Interviewer: What surface does this 92-residue minibinder cover on the thioesterase domain-containing protein from Sandaracinus amylolyticus?

The target sequence is: MTPAALEGLLQRAREARDPSVLVAAIPYAQFLGLGLEPDGDGVRGRLRYDESLIGDATIPALHGGTIAALLESTAILDVLWRAEDEIVLPRTITFTIDYLRSGRPVDTLCRASIVRQGKRVVVVDVRAFQDDDESRPIATAVVHLLVARDTSDAD

The starting binder is: SLERVKEFLKELISDPDDININSLYLAFRQLVGVVVDLNGGLGKFTMRYDSESMVESIKEVQKAIKENPNISPEDKKIYLEMAELLKKFFEQ

Designer: Its first two helices lie against a helical patch around target Y28, while its strand and flanking loops pair with the target strand from I93 to Y99. All structures and outcomes here are computed rather than measured, so real binding may differ.

Interviewer: Call the best design so far the template. Does the mutation Q30L enhance affinity, reduce it, or neither?

Designer: It reduces predicted affinity sharply. In the second helix, Q30 hydrogen-bonds to target Y28 and T66. Leucine cannot, and keeps only a contact with target G65. The first helix's contacts also shift, so the damage may extend beyond those bonds.

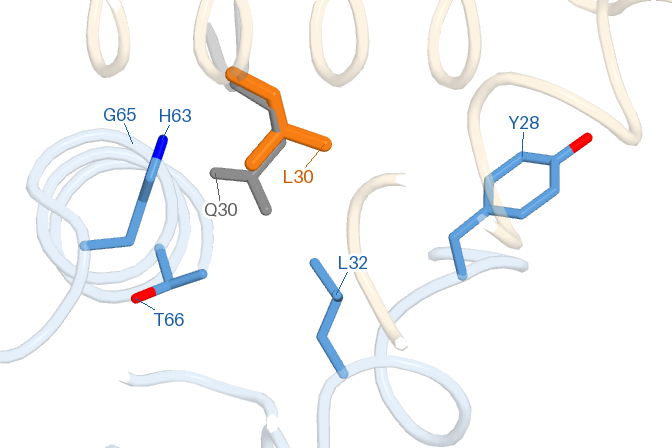
Q30L near target Y28, G65 and T66, with the old side chain gray, the new one orange and target residues blue. Only one of the repeated predictions is pictured each time, with dashes for its possible hydrogen bonds; some don't hold up in repeat predictions, and the text doesn't count them.

Interviewer: What would you expect from G43A with M47F?

Designer: Expect much weaker binding. Loop position 43 and strand position 47 keep their backbone bonds to target Y99 and F95, but binder D37 and L42 lose target G64 and R101, respectively. Added bulk may disturb the fit, though neither mutation can be blamed alone.

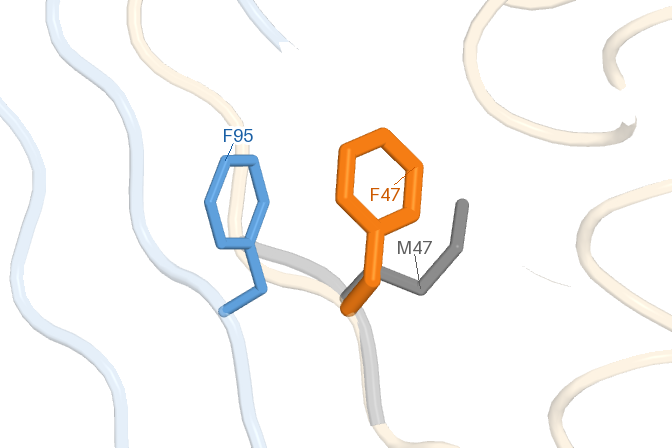
M47F beside target F95.

Interviewer: Is the S1Y candidate worse than the template?

Designer: Yes, far worse in the prediction. The terminal serine only grazes the target, whereas tyrosine rests against target S52 and L53. Binder R4 loses target F31 and binder Q30 loses its bond to target Y28, suggesting that the new contact pulls the binder out of place.

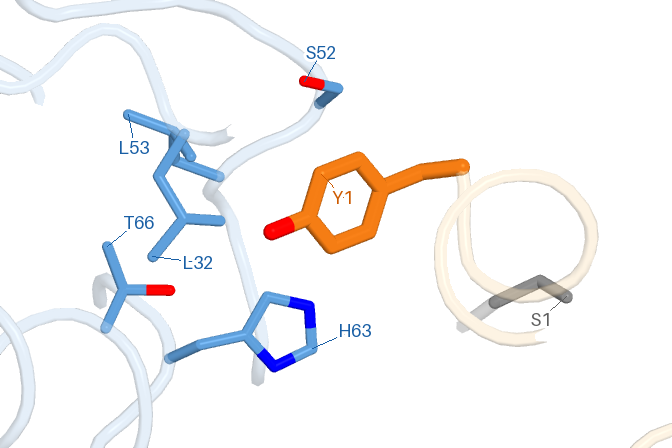
S1Y near target S52 and L53, with the old binder overlaid on the new pose.

Interviewer: Does binding survive Q30N intact?

Designer: Yes, predicted binding is about the same. The shorter amide loses target T66 but still hydrogen-bonds to target Y28, which may be enough here. The starting design remains the template.

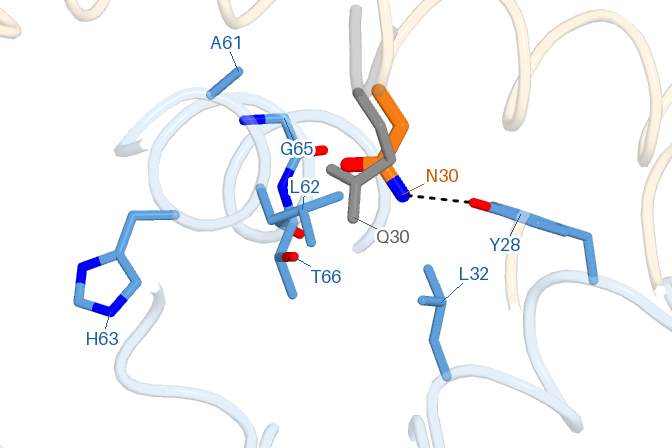
Q30N among target Y28, G65 and T66.

Interviewer: How would you classify S23K?

Designer: As affinity-reducing, in the model. S23, in the second helix, sits against target Y28 and bonds to its backbone. Lysine finds no stable contact, probably because it is too long for that close approach.

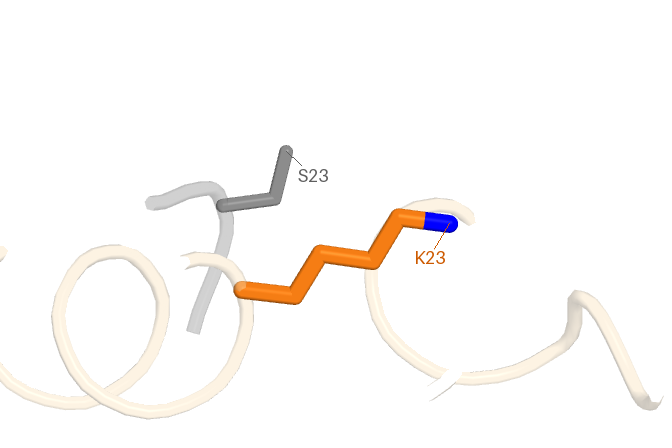
S23K, with the old binder overlaid on the new pose.

Interviewer: What should we expect from I21L?

Designer: Expect roughly unchanged binding. Both of these similar hydrophobic side chains lie against target R91 from the start of the second helix. The template keeps isoleucine.

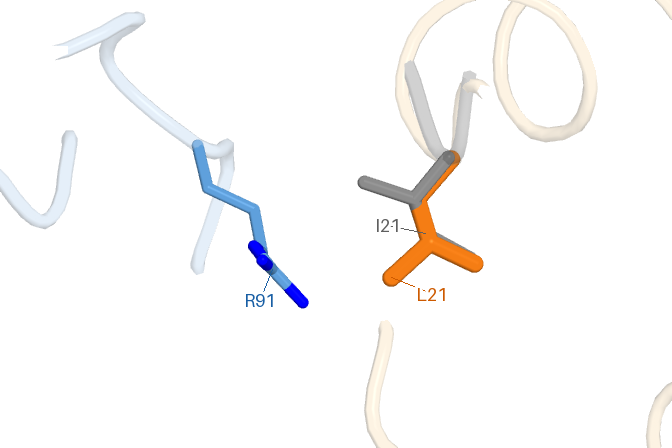
I21L beside target R91.

Interviewer: Does a candidate with L26Q and Y49T bind worse?

Designer: No, it is predicted to bind better, and both mutations enter the template. In the second helix, glutamine keeps leucine's contacts with target Y28 and A69 while adding hydrogen bonds to target E72 and S73. Just past the binder's strand, threonine gives up tyrosine's contacts with target E72 and F95 but adds bonds to the backbone of target T92 and I93. Binder R29 also gains a salt bridge to target E72. Better pairing of polar groups may explain the gain, but the mutations' shares cannot be separated.

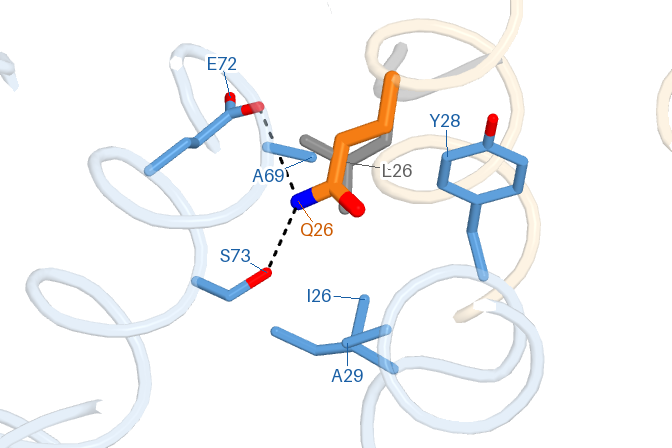
L26Q among target Y28, A69, E72 and S73.

Interviewer: Does binding hold up under R48L?

Designer: Yes, it is modelled as about level. Arginine at this strand position hardly reaches the target, and leucine's contact with target T94 seems to add little. R48 stays.

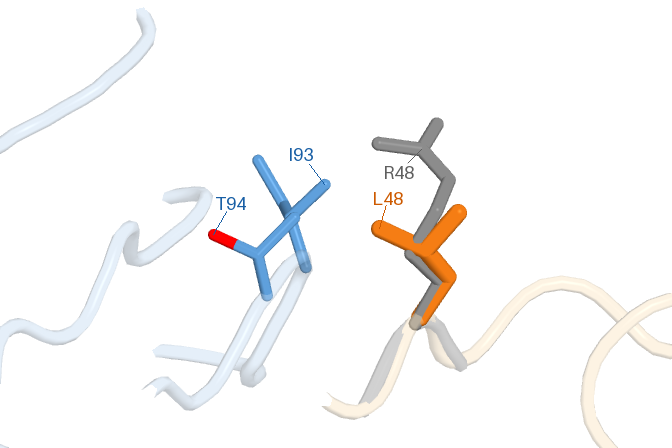
R48L near target I93 and T94.

Interviewer: Is V34F enhancing, reducing or neutral?

Designer: Strongly reducing for computed affinity. Valine in the second helix just brushes target H63, while phenylalanine lies against it. Binder D37 gains a bond to that histidine, and binder Q30 loses one to the backbone of target G65. Crowding is possible, but the contacts don't explain so large a drop.

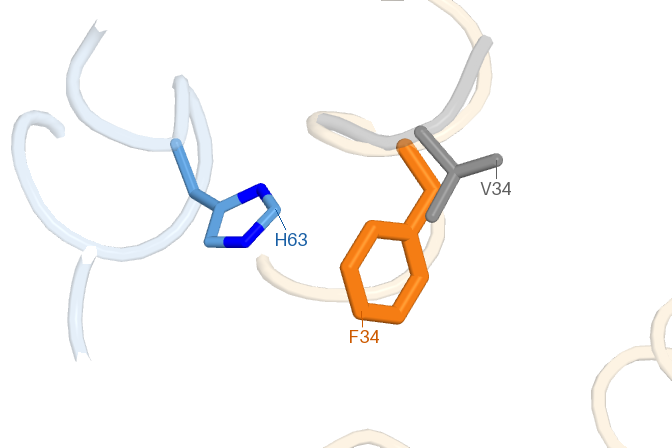
V34F beside target H63.

Interviewer: What do you expect of F45V?

Designer: Expect stronger binding, probably, so V45 joins the template. The strand keeps its backbone bond to target I97 and loses the ring's contact with target Y99. Binder M47 now meets target F95, and binder R29 lies against target E72, although binder Q26 loses its bond to that glutamate. A smaller, strand-favoring side chain may let the strands settle together.

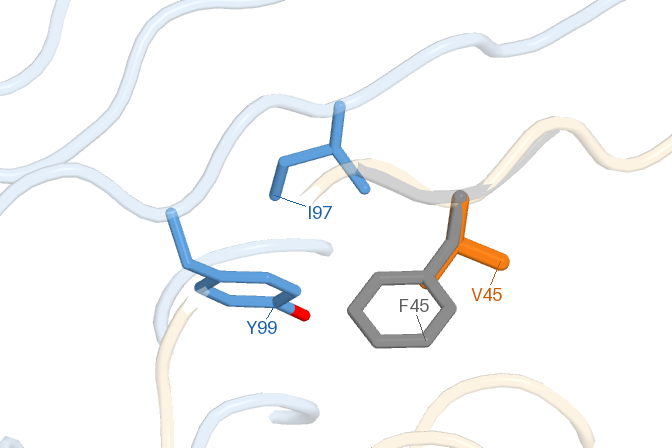
F45V near target I97 and Y99.

Interviewer: Is Q26G with T46E worse than that template?

Designer: No, their predicted binding is comparable. Glycine gives up target A69 and S73 and scarcely reaches target Y28, while glutamate in the strand loses threonine's hydrogen bond to target T96. Those contacts appear dispensable here, but neither mutation is kept.

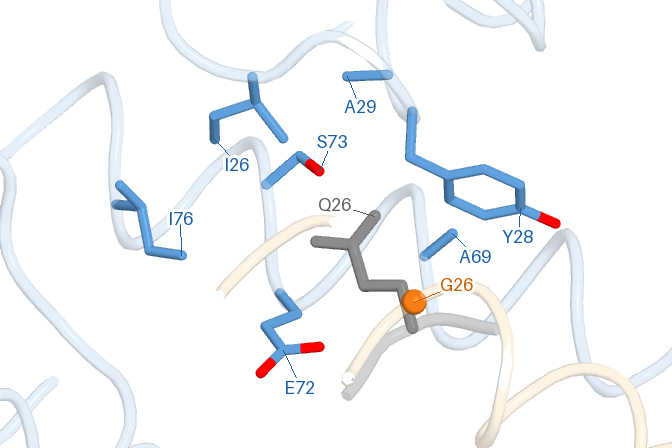
Q26G among target Y28, A69 and S73.

Interviewer: Does binding survive Q30F?

Designer: Yes, essentially intact in the prediction. The hydrogen bonds to target Y28 and T66 disappear, and the ring finds target I59 and H63. That new packing may compensate in a way leucine's does not, though the templates differ. Q30 stays.

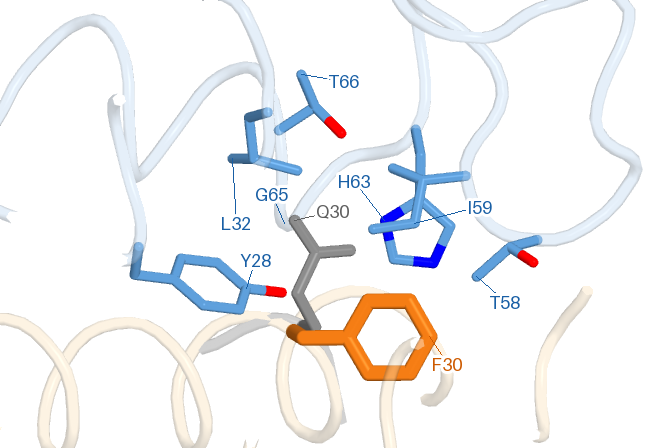
Q30F among target Y28, I59, H63 and T66.

Interviewer: Which class does S23G fall into?

Designer: Affinity-reducing, by a large predicted margin. Glycine loses the bond to target Y28's backbone and most of the contact, and binder N22 loses its bond to target T92. Since lysine also fares poorly, this position seems to need both small size and a hydrogen-bonding group.

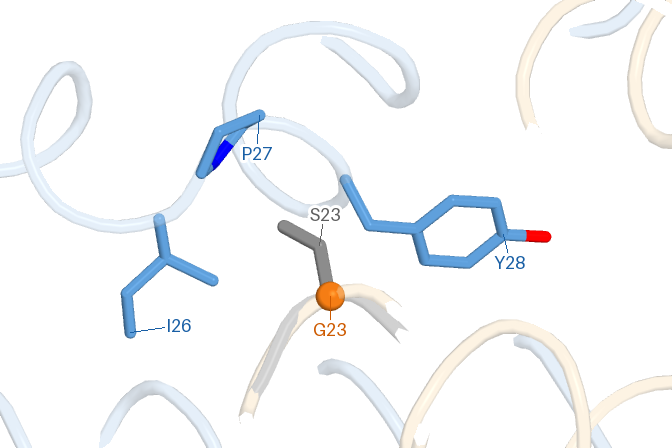
S23G near target I26, P27 and Y28.

Interviewer: What would you expect with N22A?

Designer: Expect little change in binding. Early in the second helix, asparagine touches target I76 and bonds to the backbone of target P90 and T92. Alanine trades these for contact with target I26, perhaps an even exchange. N22 stays.

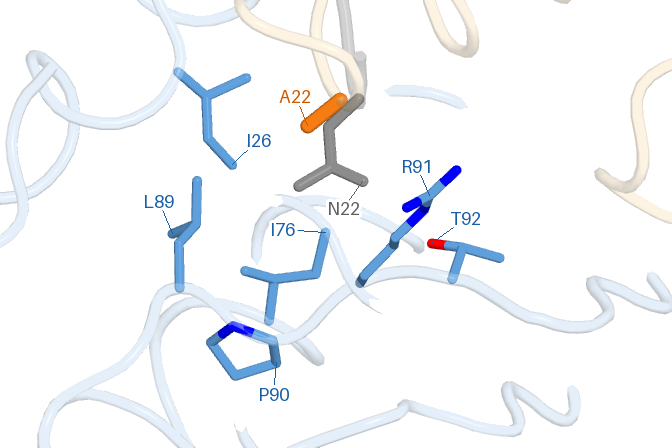
N22A among target I26, I76, P90 and T92.

Interviewer: Is the N20E candidate a weaker binder?

Designer: No, it is predicted to be stronger, and becomes the template. In the loop before the second helix, glutamate loses asparagine's bond to target A25's backbone, keeps target P27 and adds target I26 and L89. These partners are nonpolar, so its longer reach may matter more than its charge.

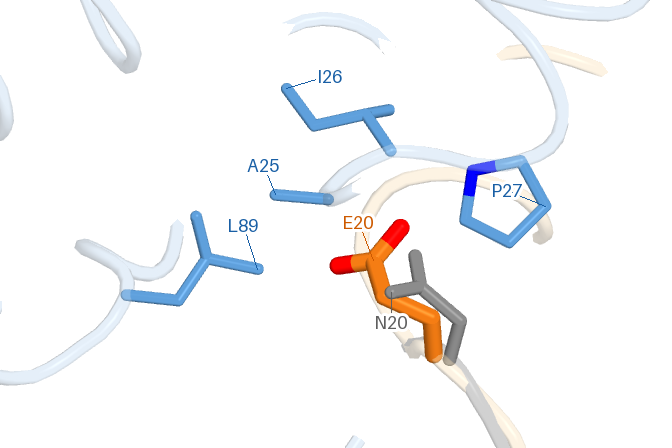
N20E among target A25, I26, P27 and L89.

Interviewer: Does binding come through E20R intact?

Designer: No, modelled binding weakens. Arginine loses target I26, P27 and L89 without finding a steady partner, and new contacts from binder D17 and I19 to target M1 apparently don't compensate. Length alone seems insufficient, so E20 stays.

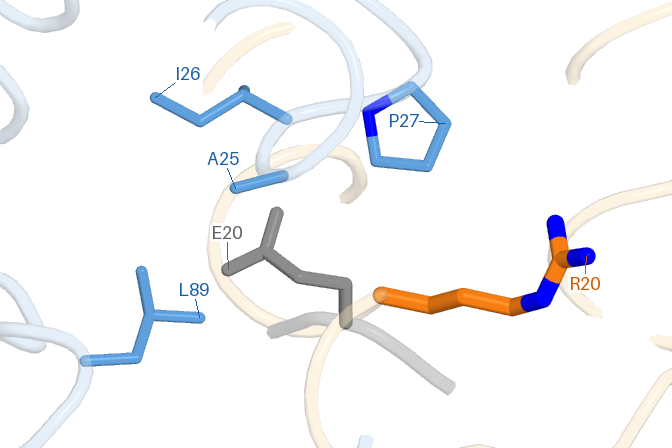
E20R near target I26, P27 and L89.

Interviewer: Which design is best overall?

Designer: The one carrying N20E, L26Q, F45V and Y49T. It is predicted to bind far better than the start, with a confidently modelled interface.

Its sequence is: SLERVKEFLKELISDPDDIEINSLYQAFRQLVGVVVDLNGGLGKVTMRTDSESMVESIKEVQKAIKENPNISPEDKKIYLEMAELLKKFFEQ

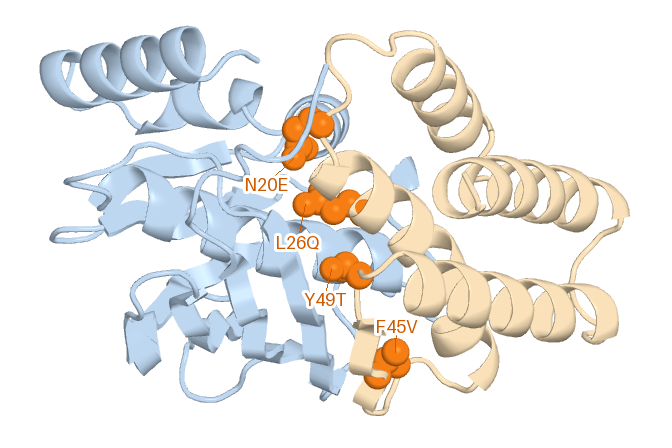
The final complex, with the target pale blue, the binder pale orange and side chains that differ from the start as orange spheres.

Interviewer: So what does this target want from a binder?

Designer: The predictions favor two anchoring regions. Around target Y28, binder V5 and F8 supply hydrophobic packing, and S23 supplies a small hydrogen-bonding side chain. Glutamate suits binder position 20, and position 30 accepts an amide or phenylalanine. Nearby, binder R29 pairs with target E72, while binder positions 22 and 26 appear tolerant.

Along target I93 to Y99, they favor backbone pairing through binder positions 43, 45, 47 and 49, with compact valine at 45 and threonine at 49, the latter assessed as a joint change with L26Q. They disfavor glycine or lysine at 23, leucine at 30, arginine at 20, the aromatic replacements at 1 and 34, and G43A combined with M47F.